Side-chain edits at the interface of a nanobody with a DUF4286 protein

The starting design is a 124-residue nanobody (VHH) that lies across helices and strands of its target, a DUF4286 domain-containing protein from Cytophagales. All structures and effects described here come from computation, not from experiment.

Target sequence: MVVYNITVNISYQAEKDWLHYMKSVYIPEILASELPLECKLLRLLTEIENEGSTYTTQFKFRTMEDFLAYQTDFQPALQERHHELFNGQYVSFRTLLEEA

Starting design: DVQLVESGGGLVQPGGSLRLSCAASGFTLSDTLMSWFRQAPGKEREFIGAIVWSNGKEYYAVSEKGRFTISRDNSKNTLYLQMNSLRPEDTAVYYCAALGLLVADSNAQQYIYWGQGTLVTVSS

In silico complex, binder last:
Amino acid sequence: MVVYNITVNISYQAEKDWLHYMKSVYIPEILASELPLECKLLRLLTEIENEGSTYTTQFKFRTMEDFLAYQTDFQPALQERHHELFNGQYVSFRTLLEEA
Amino acid sequence: DVQLVESGGGLVQPGGSLRLSCAASGFTLSDTLMSWFRQAPGKEREFIGAIVWSNGKEYYAVSEKGRFTISRDNSKNTLYLQMNSLRPEDTAVYYCAALGLLVADSNAQQYIYWGQGTLVTVSS
């Protein structure tokens, strides 16, 4: 089991539109690839007040192979679209984990 | 400027062995997942295996049957693929790839980098 987290700090100004996009477009498209077993959008409860809101989109993959198939075949286009819509409104980072 | 350069490909007889190298430059490997893929003509790119650079943990494709071994040499910034008991169906272009594991960006455009590939031909 491999877990991939995309953590985003989204500006307060863009937050509502970003949540709608993530729930209605981004996450459904990733799930339609049938590579991840599940995807959850999680809100960080403890945030620094003046930086926006922080969310983690968590994906679970059965194997490293499935994760890398997603990274090679789907992620570039999805990230490009996300960036086009929210450029200047977010910062992000990514972590890759496995079950201990 | 990230560069990955594969080498070690060539013509080999069935049953033979070959070691591929992927020399990395222009970035720090300590926070990367390094991988080998291959692509035969007319087929989709196929995952072979990956290694977490910092701790050396290895992952192989579910279909991999133990003929191929991934390894690394920190002092040379080089990823290896040892291929044994080669068969004609192993004929492909072999690519290495680097994926950043702790990528922070406000304008990220690229998360995975590819080499140019090295051709392996297995034929009598």

Numbering is sequential along each chain and follows no antibody scheme. Binder L33 in CDR1, L99 in CDR3 and framework residues F47 and W114 cover the helical stretch from target M64 to T72. In CDR2, K57 and Y59 meet target E98. Further along CDR3, the backbones of V103 and D105 pair with target strand residues R94 and S92. Each candidate is compared with its parent, the best design up to that point.

Candidate 1 combines A104R, A108R and Y111F in CDR3. In the parent, A104 grazes target S92 and F93, A108 grazes target Q79, and Y111 rests on target Q79 and R94, hydrogen bonding to the latter. The set is predicted to be neutral and is not kept. R104 reaches target F93 and R108 reaches target H83, while F111 adds target Q75 but loses the hydrogen bond. These changes may be minor or may offset one another.

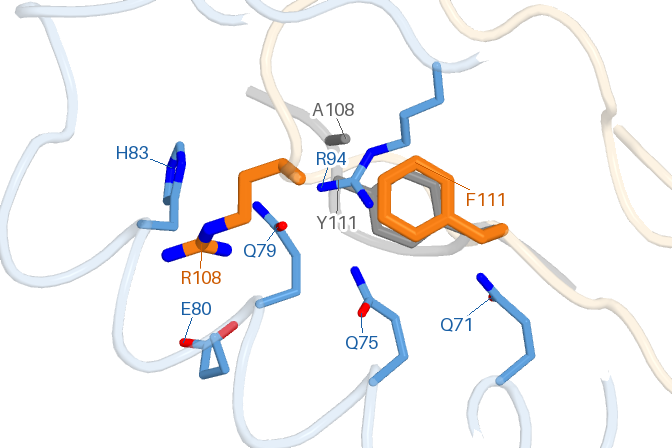
Y111F and A108R near target Q75, Q79, H83 and R94, with old side chains gray, new ones orange and target residues blue. In every panel, a dashed line is a polar contact in that particular model; a bond that most other predictions lack is treated as absent in the text.

Candidate 2 carries Y111F alone, removing the hydroxyl that bonds to target R94. Predicted affinity is essentially unchanged, and the parent stays. The ring still lies against target Q79 and R94, which suggests that the hydroxyl contributes little.

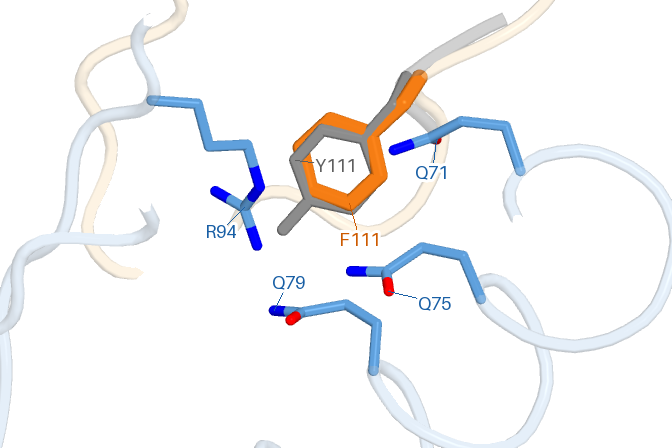
Y111F beside target Q71, Q75, Q79 and R94.

In candidate 3, A108G removes a CDR3 methyl group at a position only lightly touching target Q79. The edit is predicted to stabilize the complex and is carried forward. The G108 backbone hydrogen bonds to target R94, binder N107 gains backbone bonds to target S92, and binder Q109 bonds to the backbone of target Q79. Glycine's small size and conformational freedom probably let the loop settle against the strand.

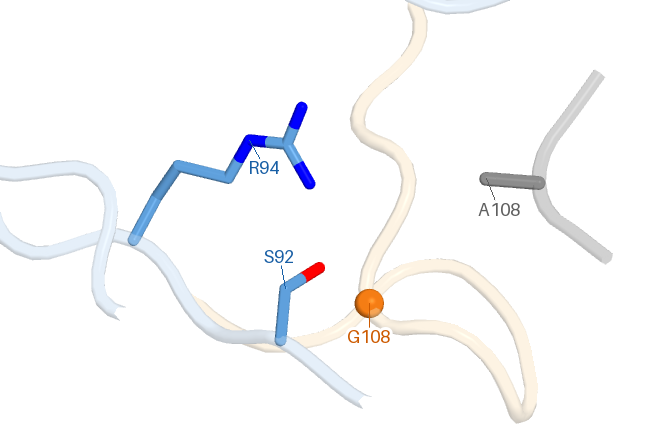
A108G near target S92 and R94, with the old binder laid onto the new pose.

Candidate 4 introduces L33I, Y59I and Q109I. The parent's L33 contacts target M64 and L68, Y59 contacts target M64 and hydrogen bonds to E98, and Q109 lies by target H83 while bonding to Q79 and Y90. Predicted affinity is lower, and the edits are dropped. I33 keeps only target L68, I59 keeps only target M64, and I109 packs without hydrogen bonds. Lost polar contacts plausibly outweigh a new contact between binder F37 and target T72, though no single edit can be blamed.

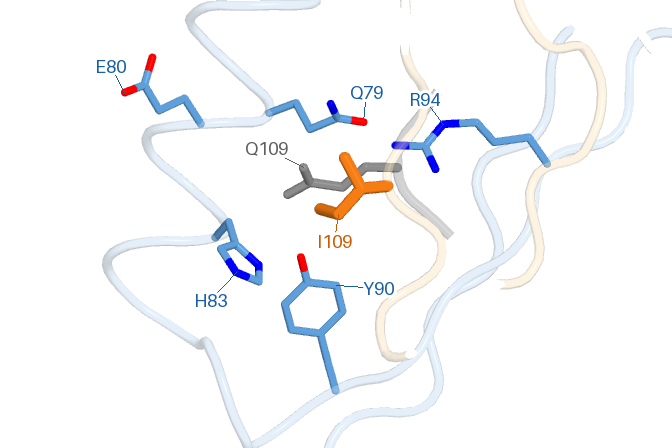
Q109I among target Q79, E80, H83, Y90 and R94.

Candidate 5 comprises A50Y, L101Q and G108L. Beforehand, A50 in CDR2 brushes target M64 and L68, L101 rests on target L96, and the G108 backbone bonds to target R94. The combination is predicted to be strongly deleterious and is discarded. The binder cannot be placed reliably, so new contacts cannot be read. Crowding at positions 50 and 108 and loss of hydrophobic packing at 101 are all possible causes.

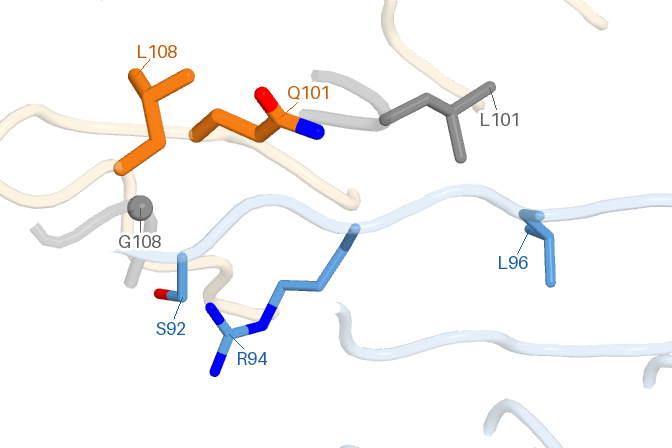
G108L and L101Q with target S92, R94 and L96.

Candidate 6 makes L99P, V103Y and G108A. In the parent, L99 sits against target F67 and Q71, V103 has no persistent partner, and G108 bonds to target R94. Predicted affinity is much lower, so the parent stands. Y103 gains target F93, but P99 loses target F67, A108 loses the bond to target R94, and binder N107 no longer bonds to target S92. Restoring alanine appears to undo the earlier gain, and proline may further distort the base of CDR3.

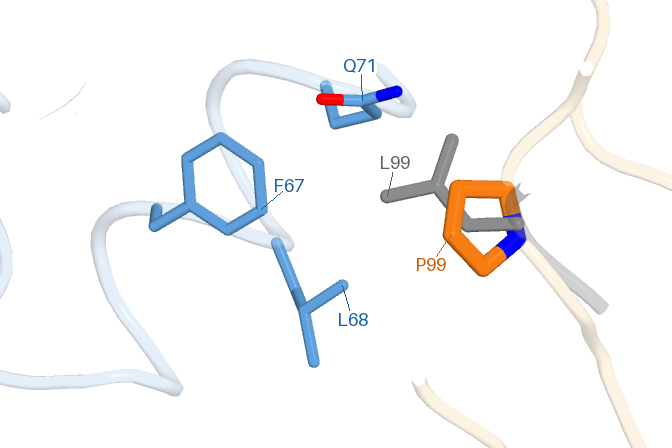
L99P beside target F67, L68 and Q71.

Candidate 7 joins A50L, N107F and Y111R. A50 skims target M64 and L68, Y111 now only skims target Q79, and N107 contacts target H83 and Y90 while its backbone bonds to S92. Together the edits are predicted to destabilize the complex and are not retained. F107 loses those bonds, and R111 finds no stable partner. L50 meets target M64 as binder L33 shifts from target M64 and L68 to L96, so the larger side chain may displace its neighbor.

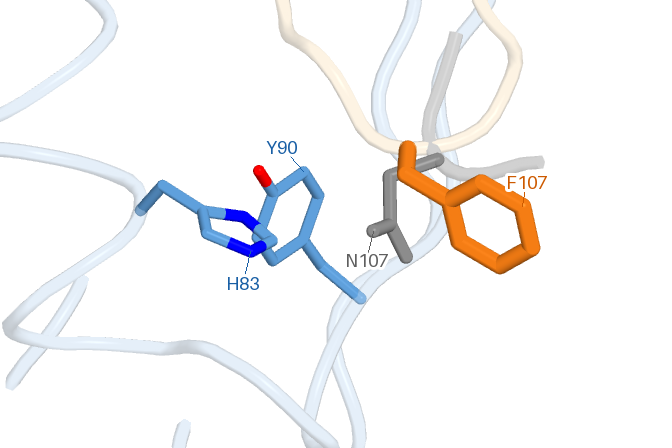
N107F beside target H83 and Y90.

Candidate 8 changes only that asparagine, with N107S shortening the side chain lying on target H83 and Y90. The edit is predicted to be neutral, and the parent is kept. Serine makes only glancing contact with target H83, Y90 and S92, and binder Q109 loses its bond to target Q79. The contacts do not explain why these losses cost so little.

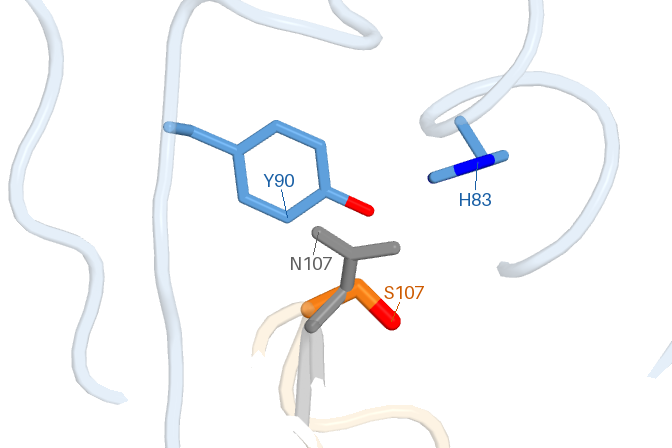
N107S beside target H83 and Y90.

Candidate 9 brings together V103N, A104R and Q109R. Neither V103 nor A104 has a lasting contact in the parent, whereas Q109 touches target H83 and bonds to Q79 and Y90. Predicted affinity is higher, and this becomes the parent. N103 bonds to the backbone of target S92 and lies on F93, R109 forms a salt bridge with target E80, and binder N107 adds a bond to the backbone of target Y90. R104 remains unengaged. The added polar contacts are a likely cause, but their contributions cannot be separated.

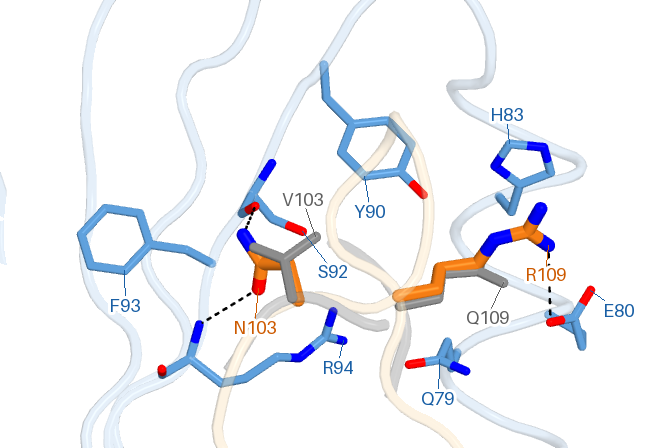
Q109R and V103N with target Q79, E80, H83, S92 and F93.

Candidate 10 is D31N, at a CDR1 position with no regular target contact. Predicted affinity stays about level, and the edit is left behind. Asparagine is equally unengaged, so the charge here probably matters little.

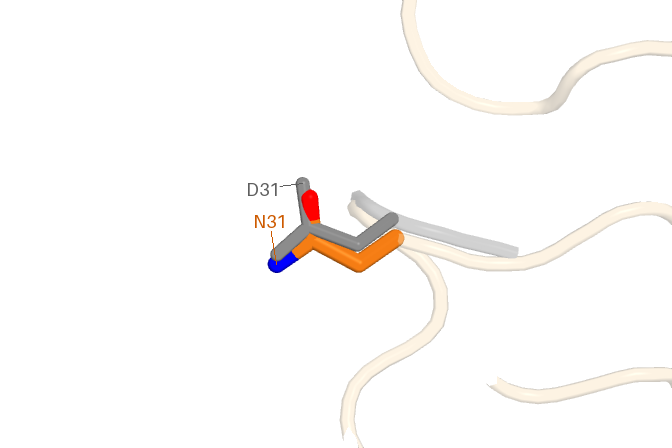
D31N, with no target residue close enough to be drawn.

Candidate 11 contains A50T, N107I and R109S. The parent's A50 brushes target M64 and L68, N107 bonds to target Y90 and S92, and R109 lies along target Q79 and H83 while pairing with E80. The set is predicted to be deleterious and is dropped. T50 packs against target M64 and L68, but binder L33 loses target L68. Backbone bonds to target S92 spread across binder residues 106 to 108, and S109 gives up the salt bridge and most packing. Either rearrangement, or the shorter residue at 109, could be responsible.

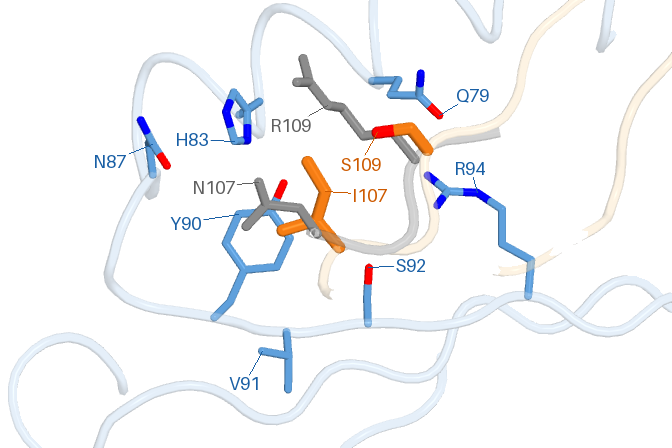
N107I and R109S with target Q79, H83, Y90, S92 and R94.

In candidate 12, N107L replaces the amide that touches target H83 and bonds to the backbone of Y90. The predicted effect is neutral, leaving the parent in place. Leucine retains contact with target Y90 and the backbone bonds to S92. Binder R109 loses its salt bridge, while binder Q110 gains target Y4. As with serine, the result suggests that the amide is dispensable.

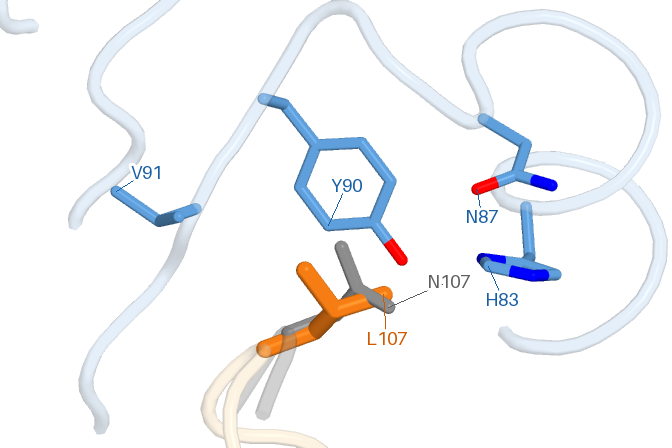
N107L near target H83, N87, Y90 and V91.

Candidate 13 combines L102G, N107G and R109Q. L102 has no consistent partner, N107 engages target H83, Y90 and S92, and R109 pairs with target E80. The edits are predicted to be beneficial and define the new parent. Both glycines touch the target only lightly, and Q109 bonds to target Y90 again. Binder L101 moves from target L96 onto R94 and T95, gaining a backbone bond to R94. A more flexible loop may fit the strand better, although no edit is isolated here.

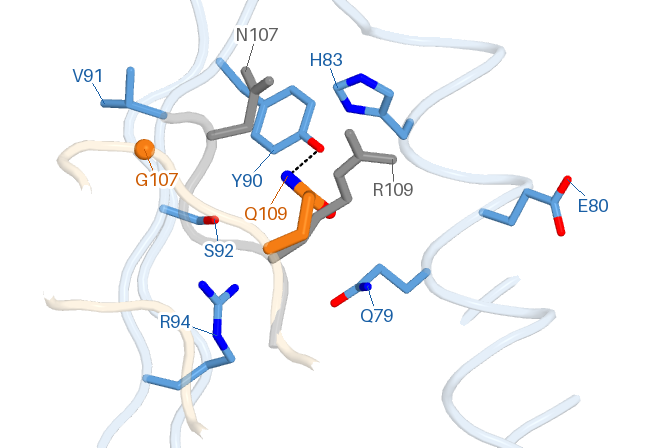
R109Q and N107G with target Q79, E80, H83, Y90, V91 and S92.

Candidate 14 applies G107R where glycine just brushes target V91 and S92. This is predicted to destabilize the complex, so glycine stays. R107 reaches target H83 and, along with binder S106, makes backbone bonds to target S92. However, binder L101 returns to target L96 and gives up R94 and T95. The local gains seem to come at the cost of a better arrangement elsewhere in the loop.

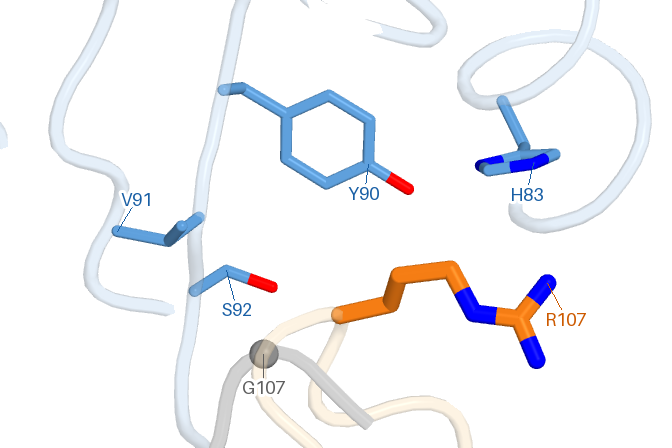
G107R near target H83, Y90, V91 and S92.

Candidate 15 is Y59R, replacing a ring that contacts target M64 and hydrogen bonds to E98. Predicted affinity is similar, and the edit is not adopted. Arginine keeps target M64 and forms a salt bridge with E98, but binder K57 loses its own bridge to that residue. One ion pair apparently substitutes for another.

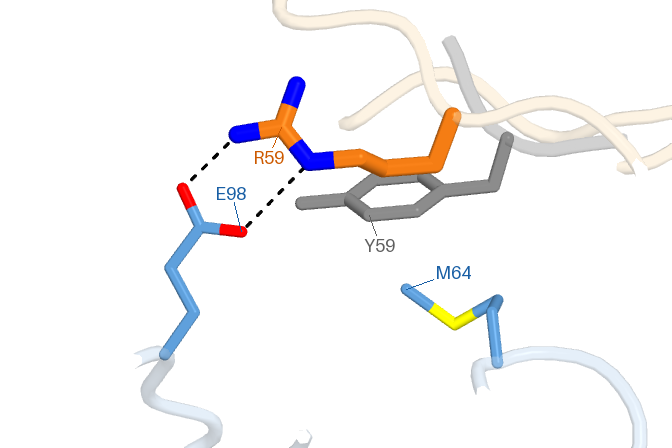
Y59R beside target M64 and E98.

Candidate 16 introduces L101D, N103W and Q109D. In the parent, L101 lies on target R94 and T95, N103 touches target F93 and bonds to the R94 backbone, and Q109 meets target Q79 and Y90. The set is predicted to destabilize the complex greatly and is discarded. D101 disengages, W103 spreads over target R94 to L96 without the hydrogen bond, and binder Q110 loses its bond to target Q75. D109 keeps its partners and adds a salt bridge to target R94. That gain probably cannot offset the losses, including a charge in place of a packed leucine.

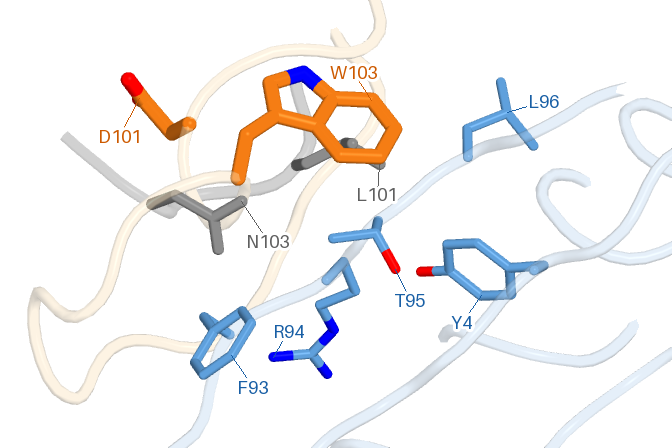
N103W and L101D with target Y4, F93, R94, T95 and L96.

The best design overall is candidate 13, whose predicted affinity is much higher than that of the start and whose interface is modelled with confidence. It carries L102G, V103N, A104R, N107G and A108G, all in CDR3, with position 109 back at glutamine.

Final design: DVQLVESGGGLVQPGGSLRLSCAASGFTLSDTLMSWFRQAPGKEREFIGAIVWSNGKEYYAVSEKGRFTISRDNSKNTLYLQMNSLRPEDTAVYYCAALGLGNRDSGGQQYIYWGQGTLVTVSS

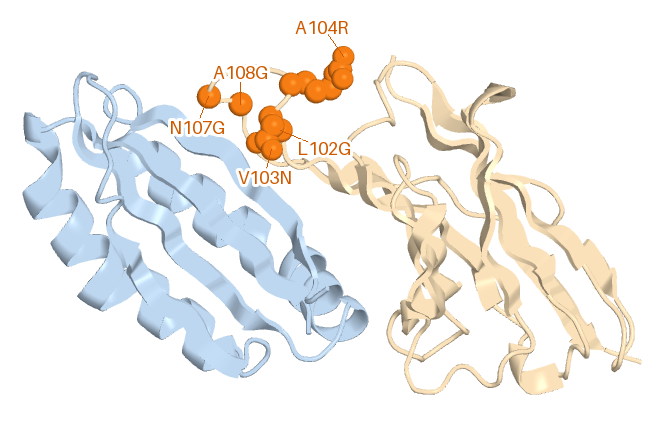
The whole final complex, with the target pale blue, the binder pale orange and side chains that differ from the start as orange spheres.

Against this target, the predictions favor hydrophobic binder residues L33, F47, L99 and W114 over the helix from target M64 to T72. Polar contacts flank this patch: binder R45 pairs with target D73, binder K57 pairs with target E98, and either tyrosine or arginine at binder position 59 also reaches that glutamate.

Along the strand around target R94, they favor a flexible CDR3 that offers backbone hydrogen bonds. Glycine at binder position 108 has the clearest support, and glycine is preferred to arginine at 107. The favored loop also has leucine at 101 for packing and amides at 103, 109 and 110, which bond to the target's R94 backbone, to its Y90, and to its Y4, Q71 and Q75, respectively. Binder positions 31 and 111 tolerate conservative edits. The predictions disfavor combinations containing larger residues at 50, proline at 99, polar residues at 101 or bulky aromatics at 103, although none of these is tested alone.